Student: The target is POC1 centriolar protein homolog B from Ixodidae, possibly just one domain of it: MLWHLKEEKRALKLEGHKDSVFGVRFAPSGQCLASASRDMTVRFWITNTKYECKVLKAHTAAVRSLDFSPDGQSLATASDDKTVKVWSVQRQRVVCSLAEHANWVRSVRFSADGRLLATCGDDKTLRLWDASSKMCLHCFSDLGG

The starting design is a 64-residue minibinder: MSKSDLIRFYRELSDVLQAMIASGNYDKEGSISVVMPFKKKDGTIYEYRVRLYKNGSIEIKRIN

Predicted complex (target, then binder):
């Protein structure tokens, strides 16, 4: 469906999640699309195969955020299950699970150069991770105000 | 569209979709609709209607 965009066709429609969607991201190359939902899944569309949609049972609670690495090889997902997962896009498999947050993880983003991963949670912390080693480098506590 | 145009298009589309989700301004039919302009390298400007449903369904249509 998405691949029809390079032909500039009038309409494109994707099959949707069973519940609210909290994130949608295209990979940098446009070769795939990923979406994150309250239904605890990530849907993964490979745009070079017309109708293929892979449903990943990614987390045990709502998936709040996702982001592709700048090279398009990794996908990060953040969830109310207090974890962040990093996935291999090509293998469509989890590479690691980051479980340092004490509450819902609301947001996950790769840095522009792909070296860092930033995560933000309802535990009022922002954490920076080394994207290659998956080690938490820094934890910033928002003590409020 | 060129390869570089397509890369920019998908990046802009992702940004628009995330902004639509963050707005939460779903209508009675459970969707948000915006018009996304896109300027190709050659200067041509296309306009796309982007419709996002609560369940993540996306409809994209060039309107010019």
């Amino acid at each position: 469906m998405l691949w029809h965009l390079k032909e500039e066709k009038r309409a494109l429609k994707l099959e949707g999640h069973k519940d609210s969607v909290f994130g949608v991201r295209f990979a940098p190359s446009g070769q795939c699309l990923a979406s994150a939902s309250r239904d605890m899944t990530v849907r993964f569309w490979i745009t070079n195969t017309k109708y293929e949609c892979k449903v990943l049972k990614a987390h045990t609670a709502a998936v709040r955020s996702l982001d592709f690495s700048p090279d398009g090889q990794s996908l990060a997902t953040a969830s109310d299950d207090k974890t962040v997962k990093v996935w291999s896009v090509q293998r469509q498999r989890v590479v690691c699970s980051l479980a340092e947050h004490a509450n819902w993880v609301r947001s996950v983003r790769f840095s522009a150069d792909g070296r860092l991963l930033a995560t933000c949670g309802d535990d009022k912390t922002l954490r920076l991770w080394d994207a290659s080693s998956k080690m938490c480098l820094h934890c910033f506590s928002d003590l409020g105000g | 569209m060129s390869k570089s145009d397509l890369i920019r298009f998908y990046r802009e589309l992702s940004d628009v979709l995330q902004a639509m989700i963050a707005s939460g301004n779903y209508d009675k039919e459970g969707s948000i609709s915006v018009v996304m302009p896109f300027k190709k390298k050659d200067g041509t400007i296309y306009e796309y209607r982007v419709r996002l449903y609560k369940n993540g369904s996306i409809e994209i249509k060039r309107i010019n």

Tutor: Every structure and effect we discuss comes from computer prediction, not measurement.

Student: The first candidate makes two replacements in the binder, N55S and I58R. Loop residue N55 touches the target's G16 and shares a backbone hydrogen bond with its H17, while I58, on strand 3, rests against the target's L33. What happens?

Tutor: Computed binding goes down, and the binder has no reliable placement. Arginine may bring an unwelcome charge to a greasy spot, though either replacement could be responsible. The starting design remains the reference, our best so far.

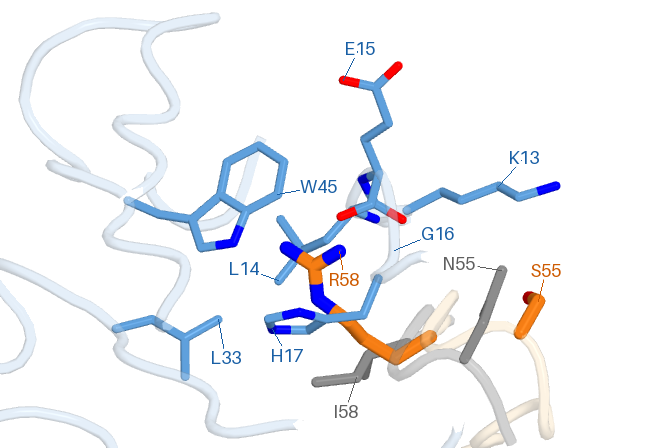
I58R and N55S are overlaid on the reference pose near target H17 and L33, with old side chains gray, new ones orange and target residues blue. Only one of the repeated predictions is pictured each time, with dashes for its possible hydrogen bonds; only those that persist from model to model count as bonds in the text.

Student: Next come D15G, Q18K, N55L and I60L. On helix 1, D15 forms a salt bridge with target R25, and Q18 touches G23 and R25 and hydrogen-bonds to the V24 backbone. N55 lies by target G16 and H17, and I60 pairs backbones with target L12.

Tutor: The predicted effect is negative, with no trustworthy pose. Removing an acid and adding a lysine near the target's positive R25 could be unfavorable, and glycine tends to weaken helices.

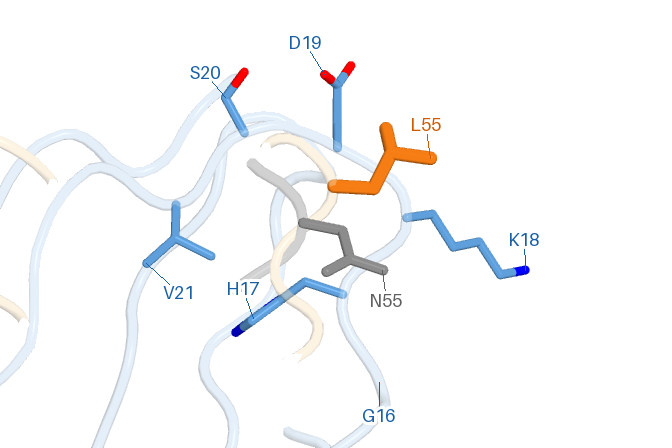
N55L is shown with target residues G16 through V21.

Student: What about I58Y alone, at the contact with target L33?

Tutor: It is predicted to destabilize the complex. The new contacts are uncertain, but tyrosine's large ring may not fit where isoleucine does.

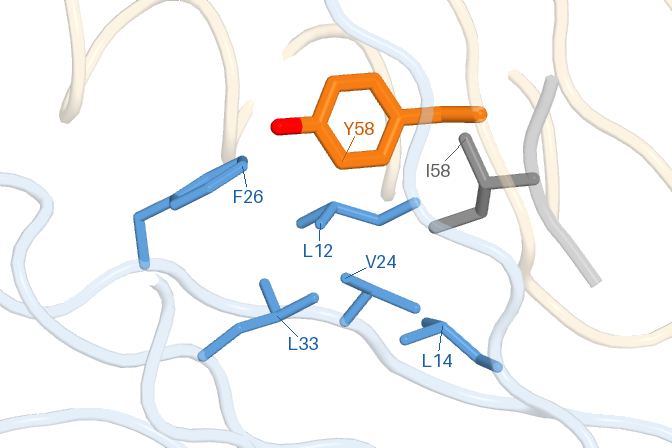
I58Y is shown with target L14, V24, F26 and L33.

Student: And F9Y? The binder's F9, on helix 1, leans on target L5.

Tutor: That is expected to hurt, and no clear arrangement emerges. The only addition is a hydroxyl, which might be costly to bury in nonpolar surroundings.

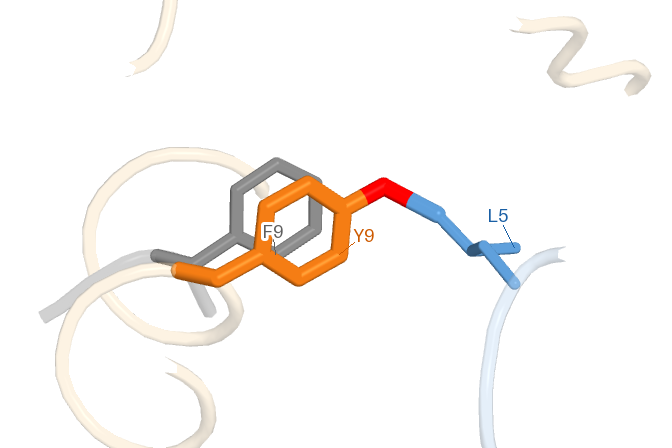
F9Y is shown beside target L5.

Student: Now S14D, S57D, I60S and R62Q. S14 touches target R25 and hydrogen-bonds to the F26 backbone, and S57 bonds to the backbone of target L14 and G16. I60 lies along target L12, and R62 forms a salt bridge with target E8.

Tutor: Together they are predicted to diminish binding, leaving the pose unresolved. A serine hydroxyl can donate a hydrogen bond to a backbone carbonyl and a charged aspartate cannot, which is one possible cause among several.

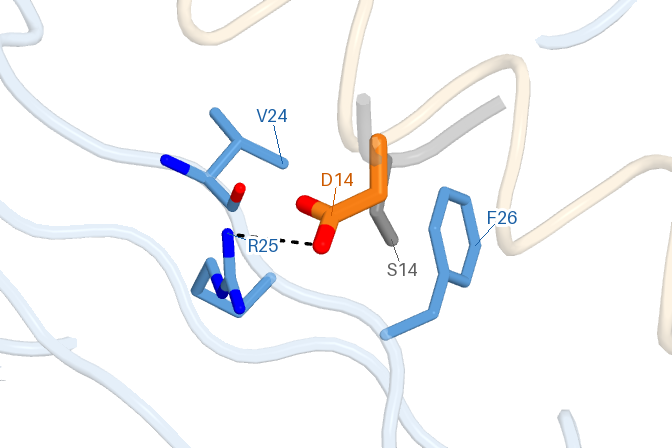
S14D is shown with target V24, R25 and F26.

Student: How do L6F and I21A fare? On helix 1, L6 meets target K6, and I21 sits against target F22, G23 and V24.

Tutor: Computed binding drops, without a dependable pose. Alanine may be too small to cover that patch, although the bulkier F6 could also matter.

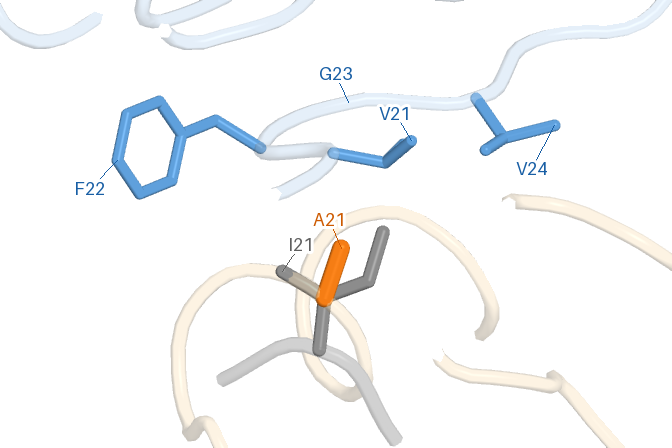
I21A is shown with target V21 through V24.

Student: Suppose I21Q is the only replacement, facing that same patch?

Tutor: The predicted effect is negative. I can't assign new contacts, but a polar amide is probably a poor partner for the target's F22 and V24.

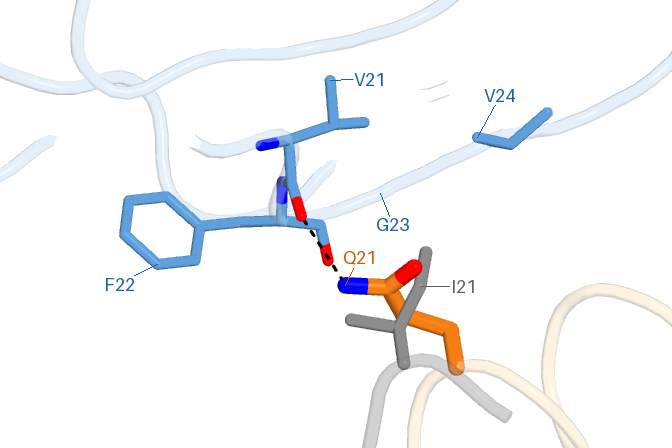
I21Q is shown with target V21 through V24.

Student: Another candidate combines L13F, K54Y, I58R and K61F. L13 touches target F26, K54 shares a backbone hydrogen bond with target V21, I58 meets target L33, and K61 grazes target R10.

Tutor: This set is expected to hurt, and its placement is uncertain. Arginine at 58 again accompanies a loss, but three new aromatic rings could also cause crowding.

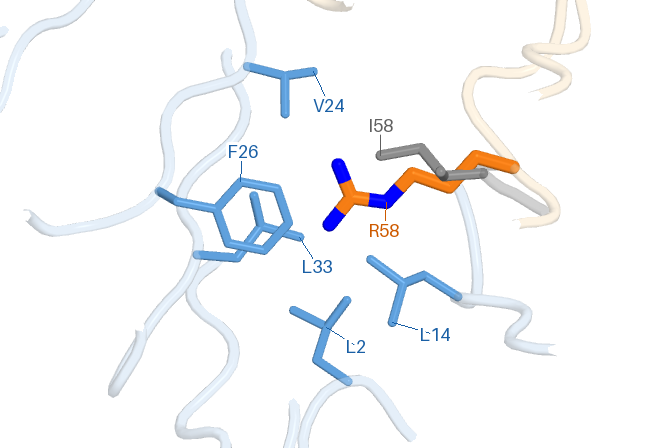
I58R is overlaid on the reference pose near target V24, F26 and L33.

Student: What about S14N with I58V? S14 lies against target R25 and bonds to the F26 backbone, and I58 touches target L33.

Tutor: Computed binding goes up sharply, and this becomes the reference. The pose shifts. N14 keeps the hydrogen bond and touches both R25 and F26. V58 contacts target F26 as well as L33, and forms a backbone hydrogen bond with target N48. The binder's I60 also reaches F26, while D15 loses its salt bridge to target R25 and S57 its bond to target L14. Closer packing around F26 plausibly outweighs those losses, but neither replacement can take the credit alone.

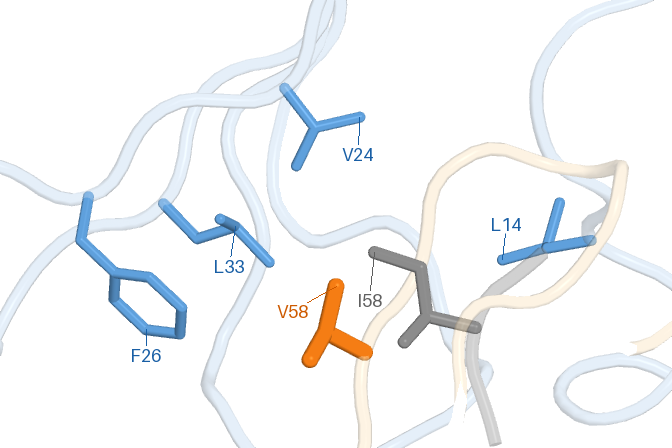
I58V is shown with target L14, V24, F26 and L33.

Student: From this new reference, what does L17T do? L17, on helix 1, rests on target F26.

Tutor: It is predicted to diminish binding. T17 touches target V24 instead, suggesting that the shorter, more polar side chain gives up useful hydrophobic contact with the F26 ring.

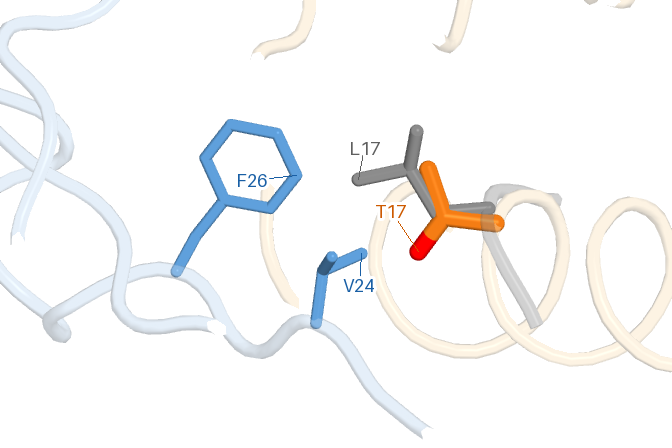
L17T is shown with target V24 and F26.

Student: And I21K, where isoleucine still covers target F22, G23 and V24?

Tutor: Computed binding falls steeply, and the binder no longer has a well-defined position. Lysine is long and charged, so it probably suits this nonpolar patch poorly.

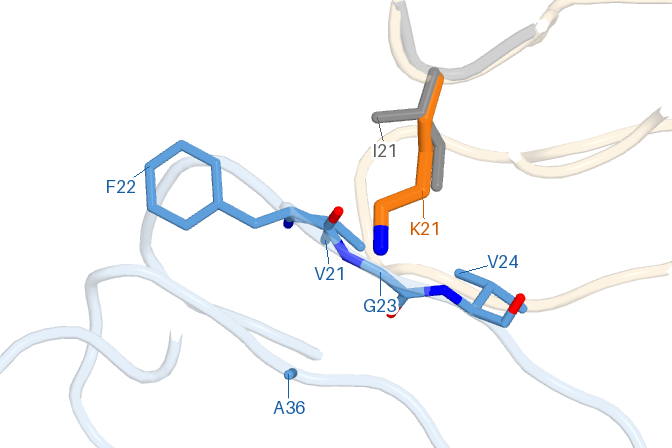
I21K is overlaid on the reference pose near target F22, G23 and V24.

Student: Next are N14Q and Y53W. N14 touches target R25 and F26 and bonds to the latter's backbone, and Y53, on strand 2, contacts target K50.

Tutor: The pair is predicted to destabilize the complex greatly, with no reliable pose. Glutamine's extra carbon may carry the amide past its hydrogen-bond partner, though the tryptophan's share is unknown.

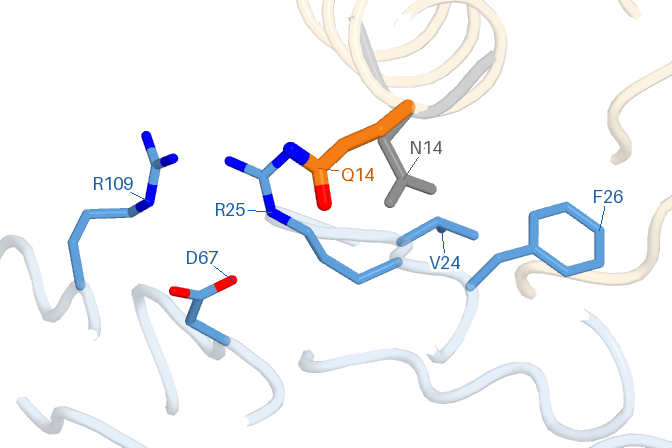
N14Q is overlaid on the reference pose near target R25 and F26.

Student: How about Y10F and Q18L? Y10, on helix 1, lies across target F26, S29 and G30, and Q18 now has no lasting contact with the target.

Tutor: The predicted effect is strongly negative, and the pose is unclear. Y10's hydroxyl may suit the target's S29 and G30 loop, or leucine may be unwelcome at 18. The contacts don't settle it.

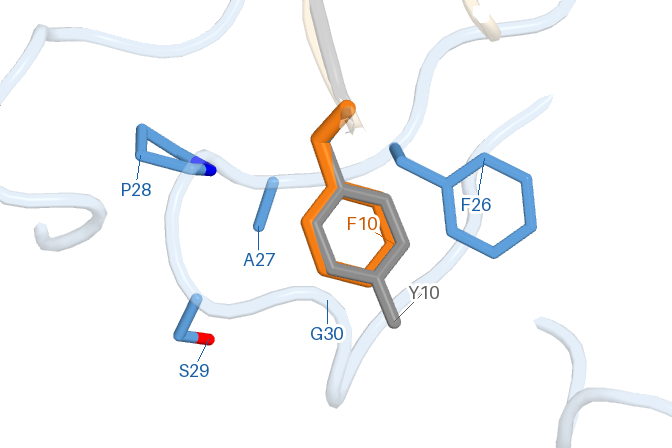
Y10F is overlaid on the reference pose near target F26 through G30.

Student: Then Y10H, E12Y, N14D and Y53W? Y10 and N14 both meet target F26, Y53 touches target K50, and E12 makes no consistent contact.

Tutor: They are expected to hurt a great deal, and no convincing placement remains. Histidine offers a smaller ring, and aspartate lacks asparagine's hydrogen-bond donor, so two contacts with F26 may suffer at once.

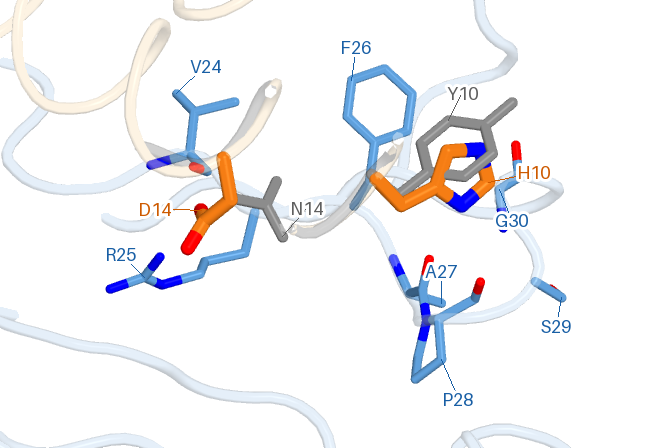
Y10H and N14D are overlaid on the reference pose near target R25, F26, S29 and G30.

Student: Consider N14I, L17W, I21M and I60L. N14, L17 and I60 all touch target F26, I60 also makes a backbone hydrogen bond to target N48, and I21 covers target F22 through V24.

Tutor: Computed binding goes far down, with the pose undetermined. Isoleucine's side chain cannot hydrogen-bond, and tryptophan may overfill position 17. Greasiness alone seems insufficient here.

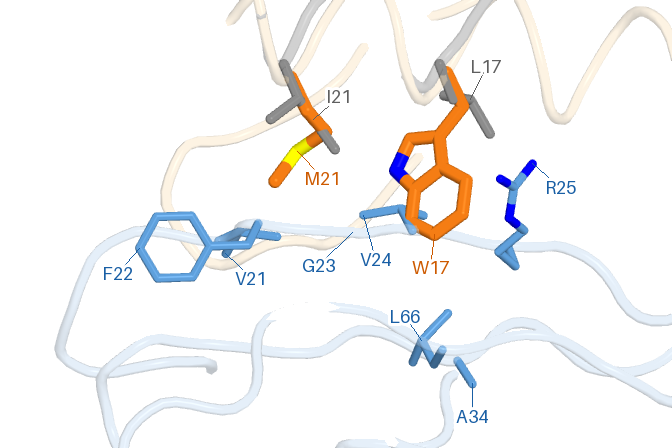
I21M and L17W are overlaid on the reference pose near target F22, G23, V24 and R25.

Student: What of E59D and I60S on strand 3? E59 only brushes target N48 and K50, and I60 has its contacts with F26 and N48.

Tutor: Computed binding is essentially unchanged, so the reference stays. Neither new residue holds a steady contact with the target, which suggests that these positions contribute little in this pose.

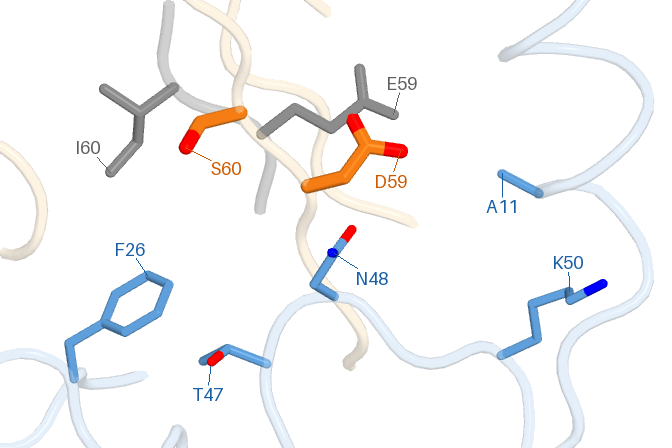
E59D and I60S are shown with target F26, T47, N48 and K50.

Student: And I21V, against target F22, G23 and V24?

Tutor: It is predicted to boost binding and becomes the reference. V21 retains F22 and V24 but no longer touches G23. Valine is branched and nonpolar like isoleucine, yet one carbon smaller, so it may let the helix sit more comfortably.

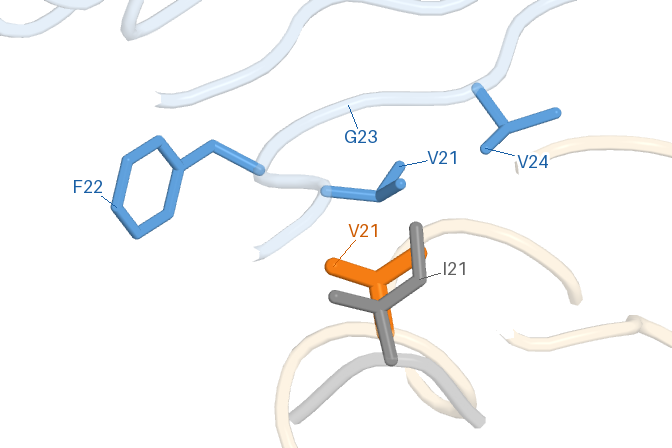
I21V is shown with target V21 through V24.

Student: What happens with L6R, Y48F, Y53W and I60Q? L6 skims target P28 and S29, and I60 touches target F26. In this reference, neither Y48 nor Y53 on strand 2 keeps a contact with the target.

Tutor: The combination is predicted to stabilize the complex, so it is carried forward. R6 lies against target S29, while F48, W53 and Q60 make no persistent contact. The binder's N55 gains a hydrogen bond to the backbone of target E15. That bond and arginine's longer reach may help, but no replacement is isolated. W53's presence here also hints that it was not the main trouble in the earlier candidates containing it.

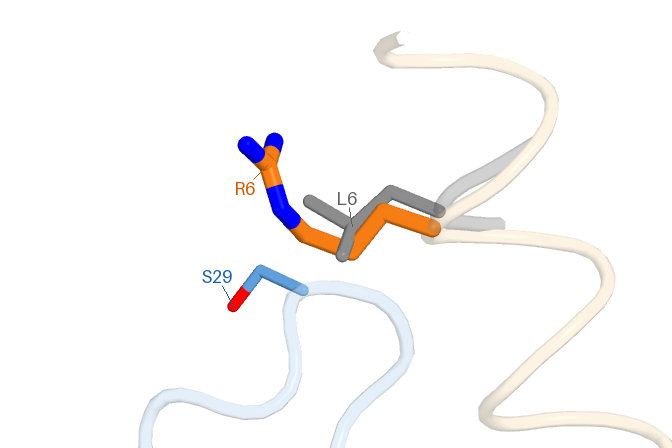
L6R is shown beside target S29.

Student: Which design is best overall?

Tutor: That last one, carrying L6R, S14N, I21V, Y48F, Y53W, I58V and I60Q. Its computed binding is far above the start's, and its interface is predicted with confidence: MSKSDRIRFYRELNDVLQAMVASGNYDKEGSISVVMPFKKKDGTIYEFRVRLWKNGSVEQKRIN

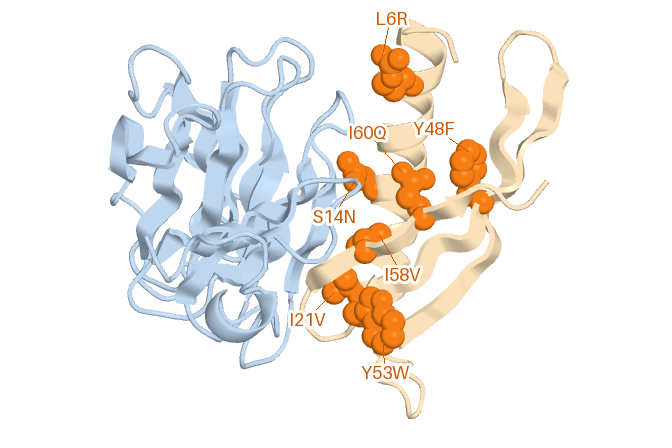
The whole final complex is shown with the target pale blue, the binder pale orange and side chains that differ from the start as orange spheres.

Student: So what does this target want from a binder?

Tutor: The predictions favor surrounding the target's F26 with the binder's Y10, L13, N14, L17 and V58. That means a tyrosine at 10, leucines at 13 and 17, a short hydrogen-bond donor at 14 for the F26 backbone, and a compact nonpolar residue at 58 that also meets target L33. Position 21 does best with valine against target F22 and V24. At the edges, N55 bonds to the backbone of target E15 and H17, N55 and S57 touch target W45, and R6 reaches target S29. Positions 59 and 60 appear tolerant in the shifted pose.

The predictions disfavor glutamine or lysine at 21, threonine at 17 and tyrosine at 9 or 58, the last two judged in the starting pose. Arginine at 58, and alternatives to Y10 or N14, also look risky, though that evidence comes only from combined replacements.